# Reading an antibody interface with dTDP-glucose synthase

The target, dTDP-glucose synthase from Cyanophyceae: MRGEIDANSQVIGRVQIGQGSKIINSTIRGPVIIGENCHIENCFIGPYSSVANGVKLIDADIEHSVILKDATIIGIHQRIVDSVIGRRAKLEIAPQRPKALRFMIGDDSHVELV

The starting antibody Fv: VH: DVQLQESGPSLVKPSQTLSLTCSVTGDSITRVSWSWIRKFPGNRLEYMGYVNNEGNAFYNPSLKSRISITRDTSKNQYYLDLNSVTTEDTATYYCANEYTMYWGQGTLVTVSA VL: DIVLTQSPATLSVTPGNSVSLSCRASQSVSIELHWYQQKSHESPRLLIKFAYVLQSGIPSRFSGSGSGTDFTLSINSVETEDFGMYFCQQTLTSPDTFGGGTKLEIK

Folding the sequences together gives this model.
Amino acid sequence: MRGEIDANSQVIGRVQIGQGSKIINSTIRGPVIIGENCHIENCFIGPYSSVANGVKLIDADIEHSVILKDATIIGIHQRIVDSVIGRRAKLEIAPQRPKALRFMIGDDSHVELV
Amino acid sequence: DVQLQESGPSLVKPSQTLSLTCSVTGDSITRVSWSWIRKFPGNRLEYMGYVNNEGNAFYNPSLKSRISITRDTSKNQYYLDLNSVTTEDTATYYCANEYTMYWGQGTLVTVSA
Amino acid sequence: DIVLTQSPATLSVTPGNSVSLSCRASQSVSIELHWYQQKSHESPRLLIKFAYVLQSGIPSRFSGSGSGTDFTLSINSVETEDFGMYFCQQTLTSPDTFGGGTKLEIK
């Protein structure tokens, strides 16, 4: 474990955390791999998840998912499961917008909403 | 709760070294990164640098070889040394937790002959 | 270094009215823009992290918006305790930099 983990965080099971990553007020239940220079705050990261370098997760709950390099997930109040989130993708709550979904998604995407 | 307290001299003569201590209570300084920030007269803020959980320091290039940030894990303290000060180094100096972005109360250091 | 330009430098407001404070970056800082309040003789207090994440203990009348280069701190129905200095900070590109501040004062 080479990342910085604050006193309010719990890391349970087999977890790898890359250099420069910050874990703040979060619970990580392995097996989980977290890359370098990630920012993980107020999150649950459940088993069989991988978080690539440079990812920002804030107020997120994920499990059994792959989050690719430099993606950002902020304020998604439902658990993200069985998902692949592409490089530099942004999944975010829109705090200043009307209550509506807005997608910028390309060919062959598959989205399930509940 | 984590608390930070700056201490050191309030007056330093030009060309001397400014040395400050940040005393941390409520957590180990080896867990996360800790920084120094200063506020000049006229409300300009400057990020000076930090020491990470492994004890490695990183500095604002504008301060180059004048700055040193070190720590003593047995005392749970980290330090700022700023060499060759001038009156332009007069400022309020803050220590801060890099994670919570929580700042100490600050200490005014005046550089004058 | 990334320059953060805050405007206006001084903002006079009657309590109960709403205001918006601007922070503009010289190049994109993505969402790595944070807002602080500093009252006289106090240290800065973090209000908003990552452009729009309200910190625990901060009243809900505070909100943030923006990404990239243009950011706004909004205070809905200003209260007398809100007067003071407001600073933005970017943390994307080393070294971290701060804006010059906006003074919020009673009209």

Antibody residues are marked HC (heavy chain) or LC (light chain), and unmarked residues are the target's. Numbering is sequential along each chain. All structures, and all gains, losses and neutral effects, are computational estimates rather than measurements.

The heavy chain meets a target loop, Glu4 to Ala7, and strand residues Lys22 and Ile24. The light chain covers strands bearing His39, charged Glu41 and Lys56, and hydrophobic Ile58 and Ile74. Each candidate is made from, and compared with, the best design so far: the incumbent.

## Candidate 1

LC p.Phe50Tyr and LC p.Tyr52Ala alter two CDR-L2 rings, the first resting on His39 and Ile58, the second on Ile74 and Pro95. Predicted affinity declines sharply from the incumbent's. No reliable pose emerges; the added hydroxyl, the lost ring or both could be responsible.

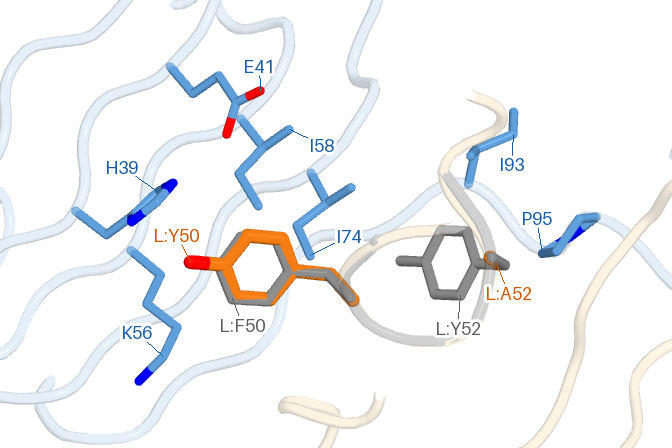
LC p.Phe50Tyr and LC p.Tyr52Ala overlaid on the earlier pose, with old side chains gray, new ones orange, and target residues including His39, Ile58 and Ile74 blue. These views use one predicted model apiece and draw its polar contacts as dashes; some don't hold up in repeat predictions, and the text doesn't count them.

## Candidate 2

HC p.Ser33Asp replaces a hydrogen-bond partner of Glu4, and LC p.Tyr52His changes the ring against Ile74 and Pro95. The variant's modelled affinity decreases greatly. Its placement is uncertain, though aspartate could plausibly repel Glu4.

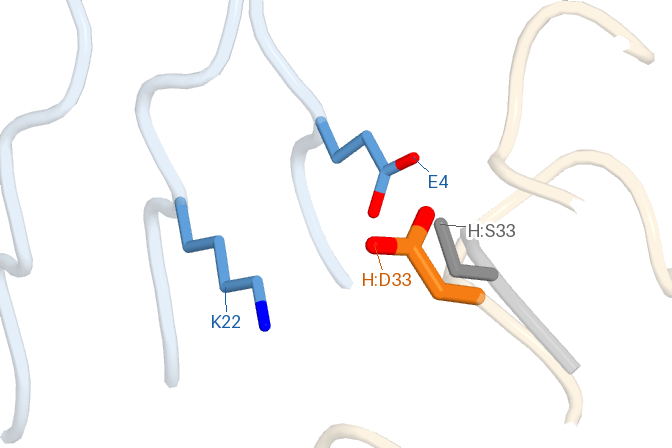
HC p.Ser33Asp overlaid on the earlier pose, near Glu4 and Lys22.

## Candidate 3

LC p.Phe50Glu swaps the ring on His39 and Ile58 for a carboxylate. The predicted effect on binding is a large reduction, with no dependable pose. This patch probably needs a nonpolar cover, which glutamate cannot supply.

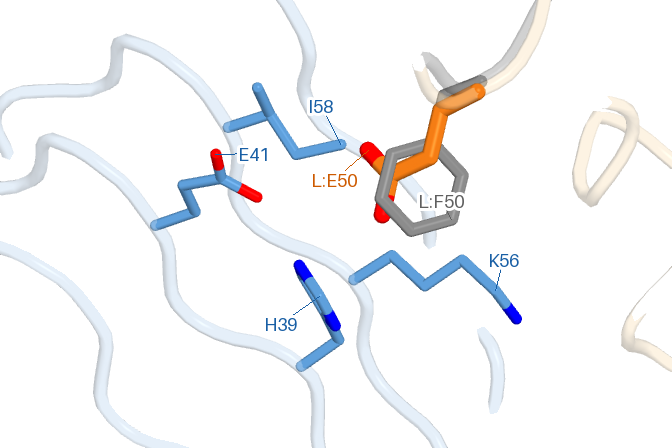
LC p.Phe50Glu overlaid on the earlier pose, near His39, Glu41 and Ile58.

## Candidate 4

HC p.Asp27Tyr changes a residue grazing Ala7, while LC p.Phe50Leu replaces the ring on His39 and Ile58. Computed affinity falls far below the incumbent's, and the pose is unresolved. Hydrophobicity alone may not suffice at LC position 50, although the paired substitution clouds that inference.

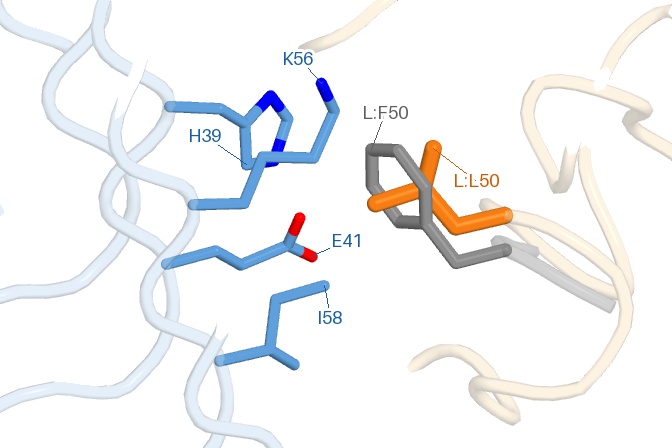
LC p.Phe50Leu with His39, Lys56 and Ile58.

## Candidate 5

HC p.Val32Tyr enlarges a CDR-H1 residue touching Asp6. HC p.Tyr99Phe removes the hydroxyl from a CDR-H3 ring against Asp6, Lys22 and Ile24. Predicted affinity increases, and both substitutions enter the incumbent.

HC Tyr32 still touches Asp6, while HC Phe99 adds Glu4 and Ile23 to its neighbors. HC Arg31 gains a hydrogen bond to the Ile5 backbone, LC Val53 replaces LC Ile31 against Ile74, and LC Lys49 loses its packing with Glu41 but keeps their salt bridge. A closer fit around the loop may explain the gain, but neither substitution can be credited alone.

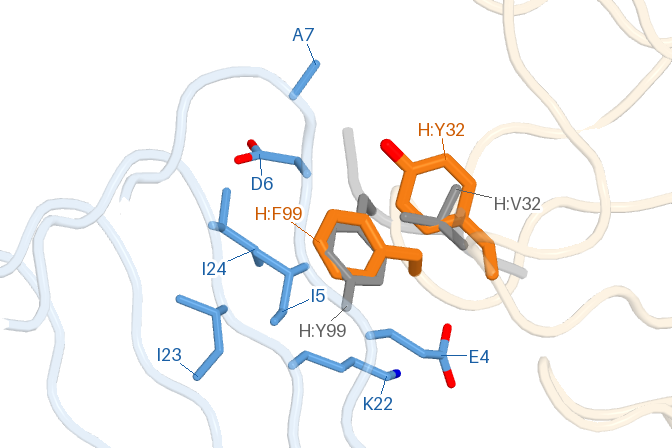
HC p.Tyr99Phe and HC p.Val32Tyr with Glu4, Asp6, Lys22, Ile23 and Ile24.

## Candidate 6

HC p.Arg31Trp replaces the residue bonded to the Ile5 backbone, and LC p.Phe50Gln replaces the ring now touching His39, Lys56 and Ile58. The expected effect on binding is a steep reduction. No trustworthy pose remains, perhaps because contacts on both chains are disturbed.

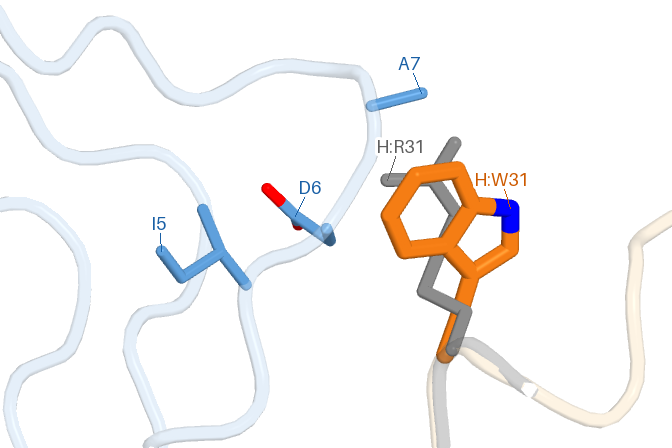
HC p.Arg31Trp overlaid on the earlier pose, near Ile5, Asp6 and Ala7.

## Candidate 7

HC p.Phe99Arg puts a charge where a ring meets Glu4, Asp6 and Lys22 through Ile24. LC p.Phe50Gly removes the side chain on His39, Lys56 and Ile58. Modelled affinity declines heavily, without a settled pose. Losing both rings likely strips away much of the nonpolar contact.

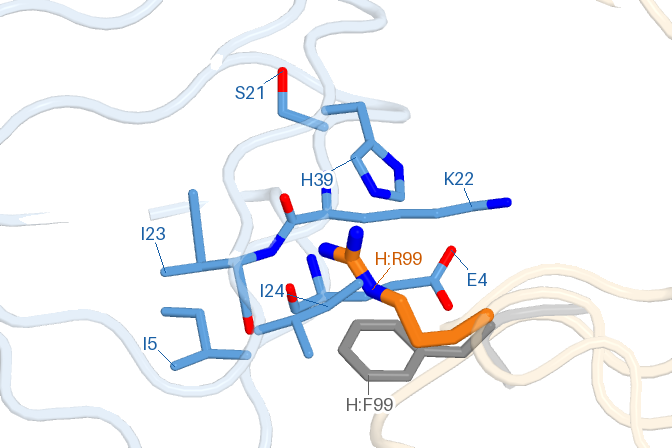
HC p.Phe99Arg overlaid on the earlier pose, near Glu4, Lys22 and Ile24.

## Candidate 8

HC p.Glu98Asp shortens a CDR-H3 residue whose backbone hydrogen-bonds to Lys22. Predicted affinity is roughly maintained, so the incumbent stays. The bond persists, presumably because it depends little on side-chain length.

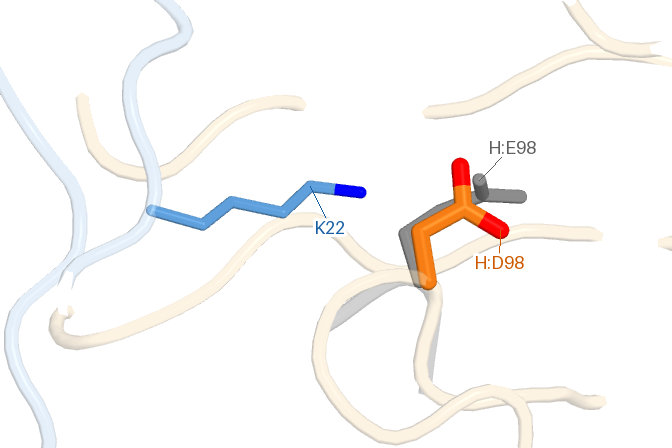
HC p.Glu98Asp with Lys22.

## Candidate 9

HC p.Tyr32Arg replaces the ring on Asp6, and HC p.Glu54Met neutralizes the salt-bridge partner of Arg2. The computed effect on binding is a large reduction. New contacts cannot be assigned, but a positive charge near Asp6 apparently does not make up for the ring and bridge.

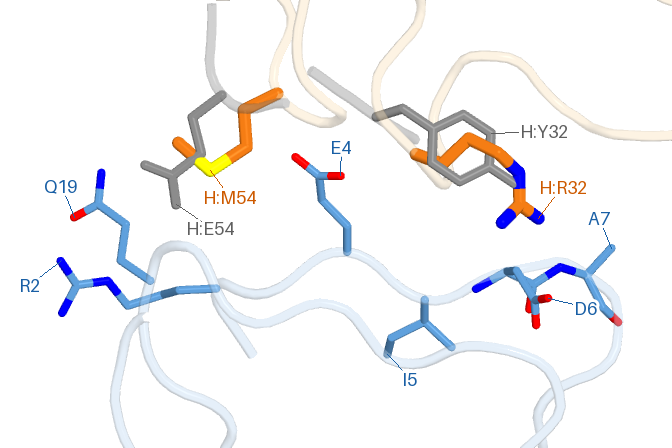
HC p.Tyr32Arg and HC p.Glu54Met with Arg2, Asp6 and Gln19.

## Candidate 10

HC p.Arg31Tyr changes the hydrogen-bond partner of Ile5, and HC p.Asn52Ser shortens a residue brushing Gln19. Expected affinity drops far below the incumbent's, leaving the pose unclear. As in candidate 6, a ring may be unable to reproduce arginine's bond, though neither candidate isolates that change.

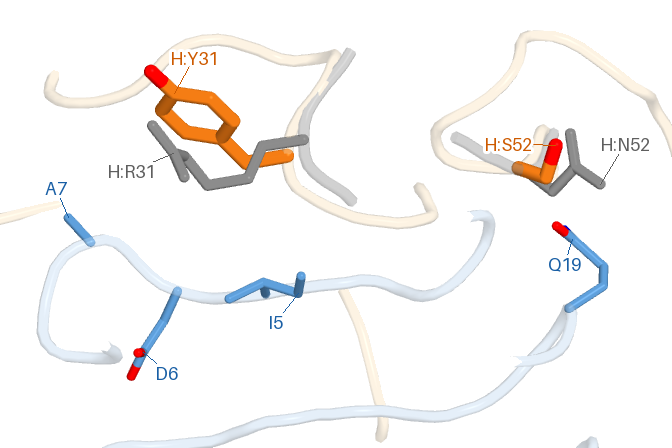
HC p.Arg31Tyr and HC p.Asn52Ser overlaid on the earlier pose, near Ile5 and Gln19.

## Candidate 11

HC p.Tyr32Lys exchanges the ring on Asp6 for a flexible cation, while LC p.Ile31Thr makes a contact with Lys56 and Thr72 smaller and more polar. Predicted affinity decreases steeply, with no convincing pose. Together with candidate 9, this hints that HC position 32 disfavors long cations, but lost light-chain packing could also matter.

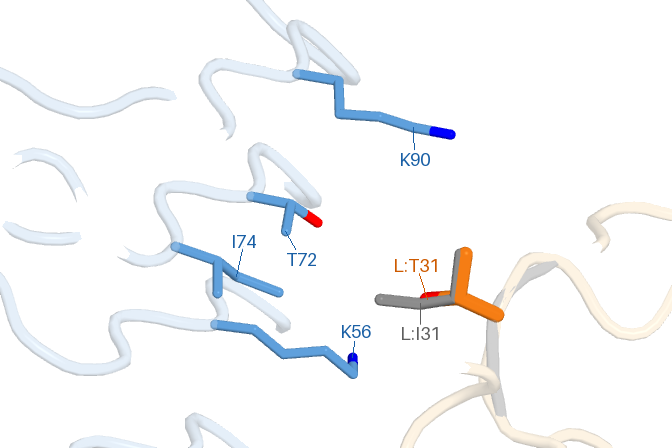
LC p.Ile31Thr overlaid on the earlier pose, near Lys56 and Thr72.

## Candidate 12

HC p.Ser33Ile removes the hydroxyl bonded to Glu4, and LC p.Lys49Asn removes the framework charge paired with Glu41. The modelled effect on binding is a severe reduction. The complex is poorly defined, plausibly because both polar links are gone.

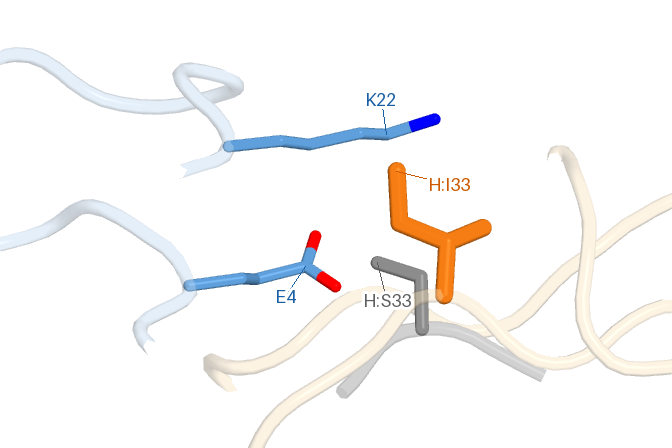
HC p.Ser33Ile overlaid on the earlier pose, near Glu4 and Lys22.

## Candidate 13

HC p.Glu98Asp, at the backbone bond to Lys22, now accompanies LC p.Gln55Glu, at a position without lasting target contact. Predicted affinity improves on the incumbent's, and both are carried forward.

HC Asp98 keeps the bond, and LC Glu55 likewise makes no stable contact. Since the heavy-chain change alone is neutral, the light-chain change seems to contribute, by itself or in combination. The contacts do not explain how.

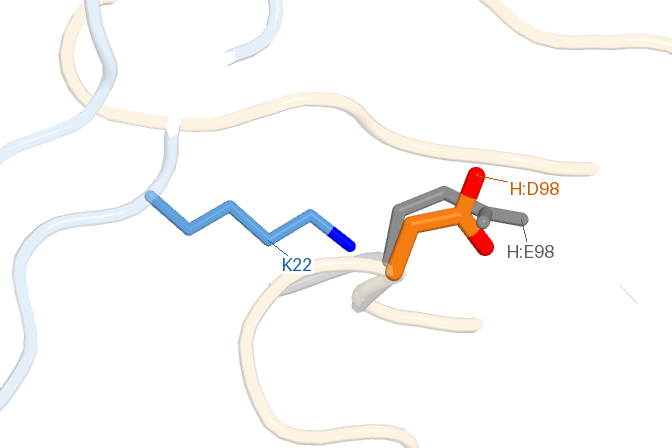
HC p.Glu98Asp beside Lys22.

## Candidate 14

LC p.Lys49Tyr puts a neutral ring in place of the salt-bridge partner of Glu41. Computed affinity decreases greatly, and no credible pose forms. As with asparagine in candidate 12, the missing positive charge is a likely cause.

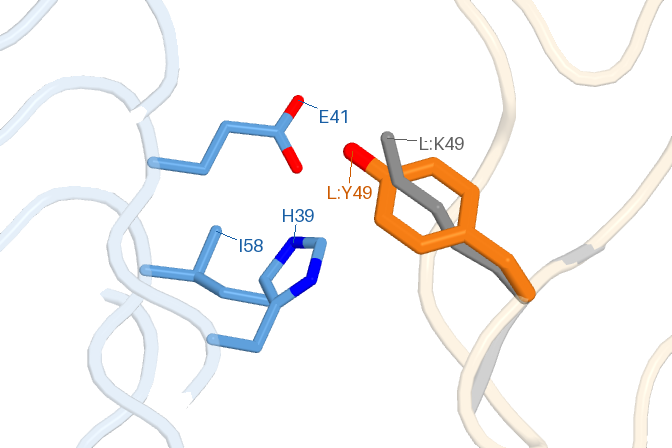
LC p.Lys49Tyr overlaid on the earlier pose, near His39, Glu41 and Ile58.

## Candidate 15

LC p.Glu32Asp shortens a CDR-L1 acid that lies against Lys56 and forms a salt bridge with it. The predicted effect on binding is an improvement, making this the incumbent. LC Asp32 keeps the bridge, while LC Ile31 takes up the packing against Lys56. The shorter acid may hold the charge pair while leaving its neighbor more room.

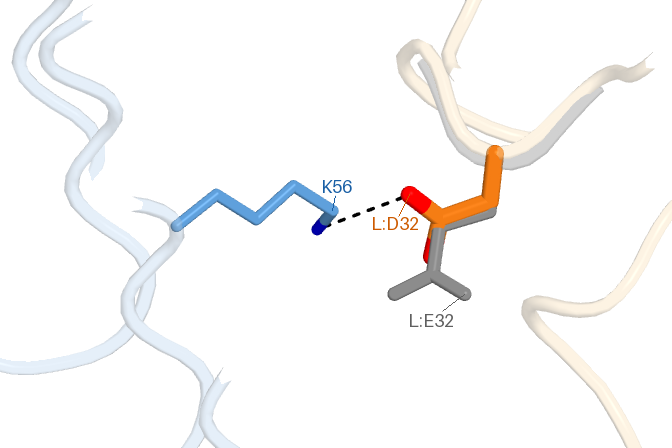
LC p.Glu32Asp with Lys56.

## Candidate 16

HC p.Ser33Arg replaces the serine that bonds to Glu4 through both backbone and side chain. Modelled affinity decreases sharply, and the incumbent stands.

HC Arg33 keeps the backbone bond and forms a salt bridge with Glu4, while the hydrogen bond to Gln19 passes from HC Asn53 to HC Glu54. Its bulk may disturb the neighboring loop. A preference for a small residue would also fit the aspartate and isoleucine candidates.

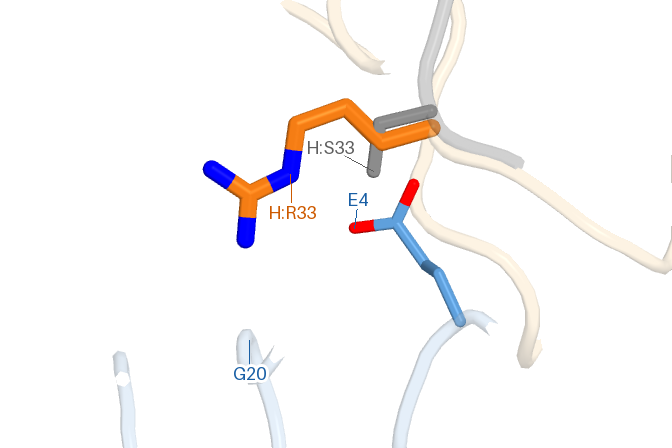
HC p.Ser33Arg with Glu4 and Gly20.

## What this target wants

The best design overall is candidate 15: VH: DVQLQESGPSLVKPSQTLSLTCSVTGDSITRYSWSWIRKFPGNRLEYMGYVNNEGNAFYNPSLKSRISITRDTSKNQYYLDLNSVTTEDTATYYCANDFTMYWGQGTLVTVSA VL: DIVLTQSPATLSVTPGNSVSLSCRASQSVSIDLHWYQQKSHESPRLLIKFAYVLESGIPSRFSGSGSGTDFTLSINSVETEDFGMYFCQQTLTSPDTFGGGTKLEIK

It carries HC p.Val32Tyr, HC p.Glu98Asp, HC p.Tyr99Phe, LC p.Glu32Asp and LC p.Gln55Glu. It is predicted to bind far better than the start, with a confidently modelled interface.

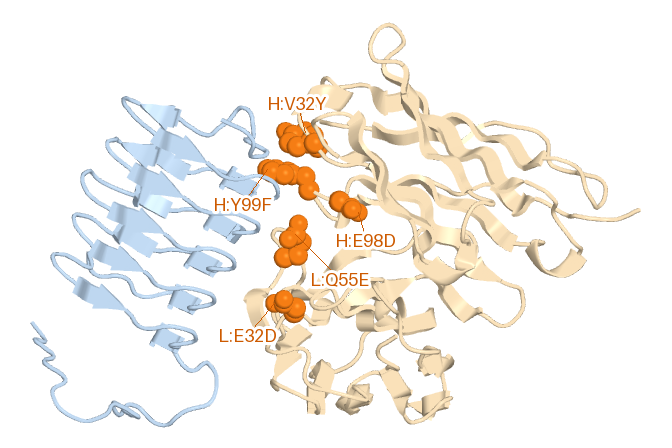
The final complex, with target pale blue, binder pale orange, and side chains that differ from the start as orange spheres.

Along the target loop, the predictions favor small, polar HC Ser33 at Glu4, HC Arg31 bonding to Ile5, and aromatic HC Tyr32 on Asp6, with HC Phe99 reaching across to Lys22 through Ile24. HC Asn53 and HC Glu54 supply polar links around Arg2.

On the strands, they favor the plain ring of LC Phe50 over His39 and Ile58, LC Tyr52 against Ile74 and bonded to Glu92, and two charge pairs: positive LC Lys49 with Glu41, and short, acidic LC Asp32 with Lys56.

The predictions argue most directly against an acid at LC position 50, a neutral ring at LC position 49 and arginine at HC position 33. Paired substitutions also caution against replacing HC Arg31 or the contacting rings. Overall, they favor adjustments of shape that preserve the existing charge pairs and aromatic contacts.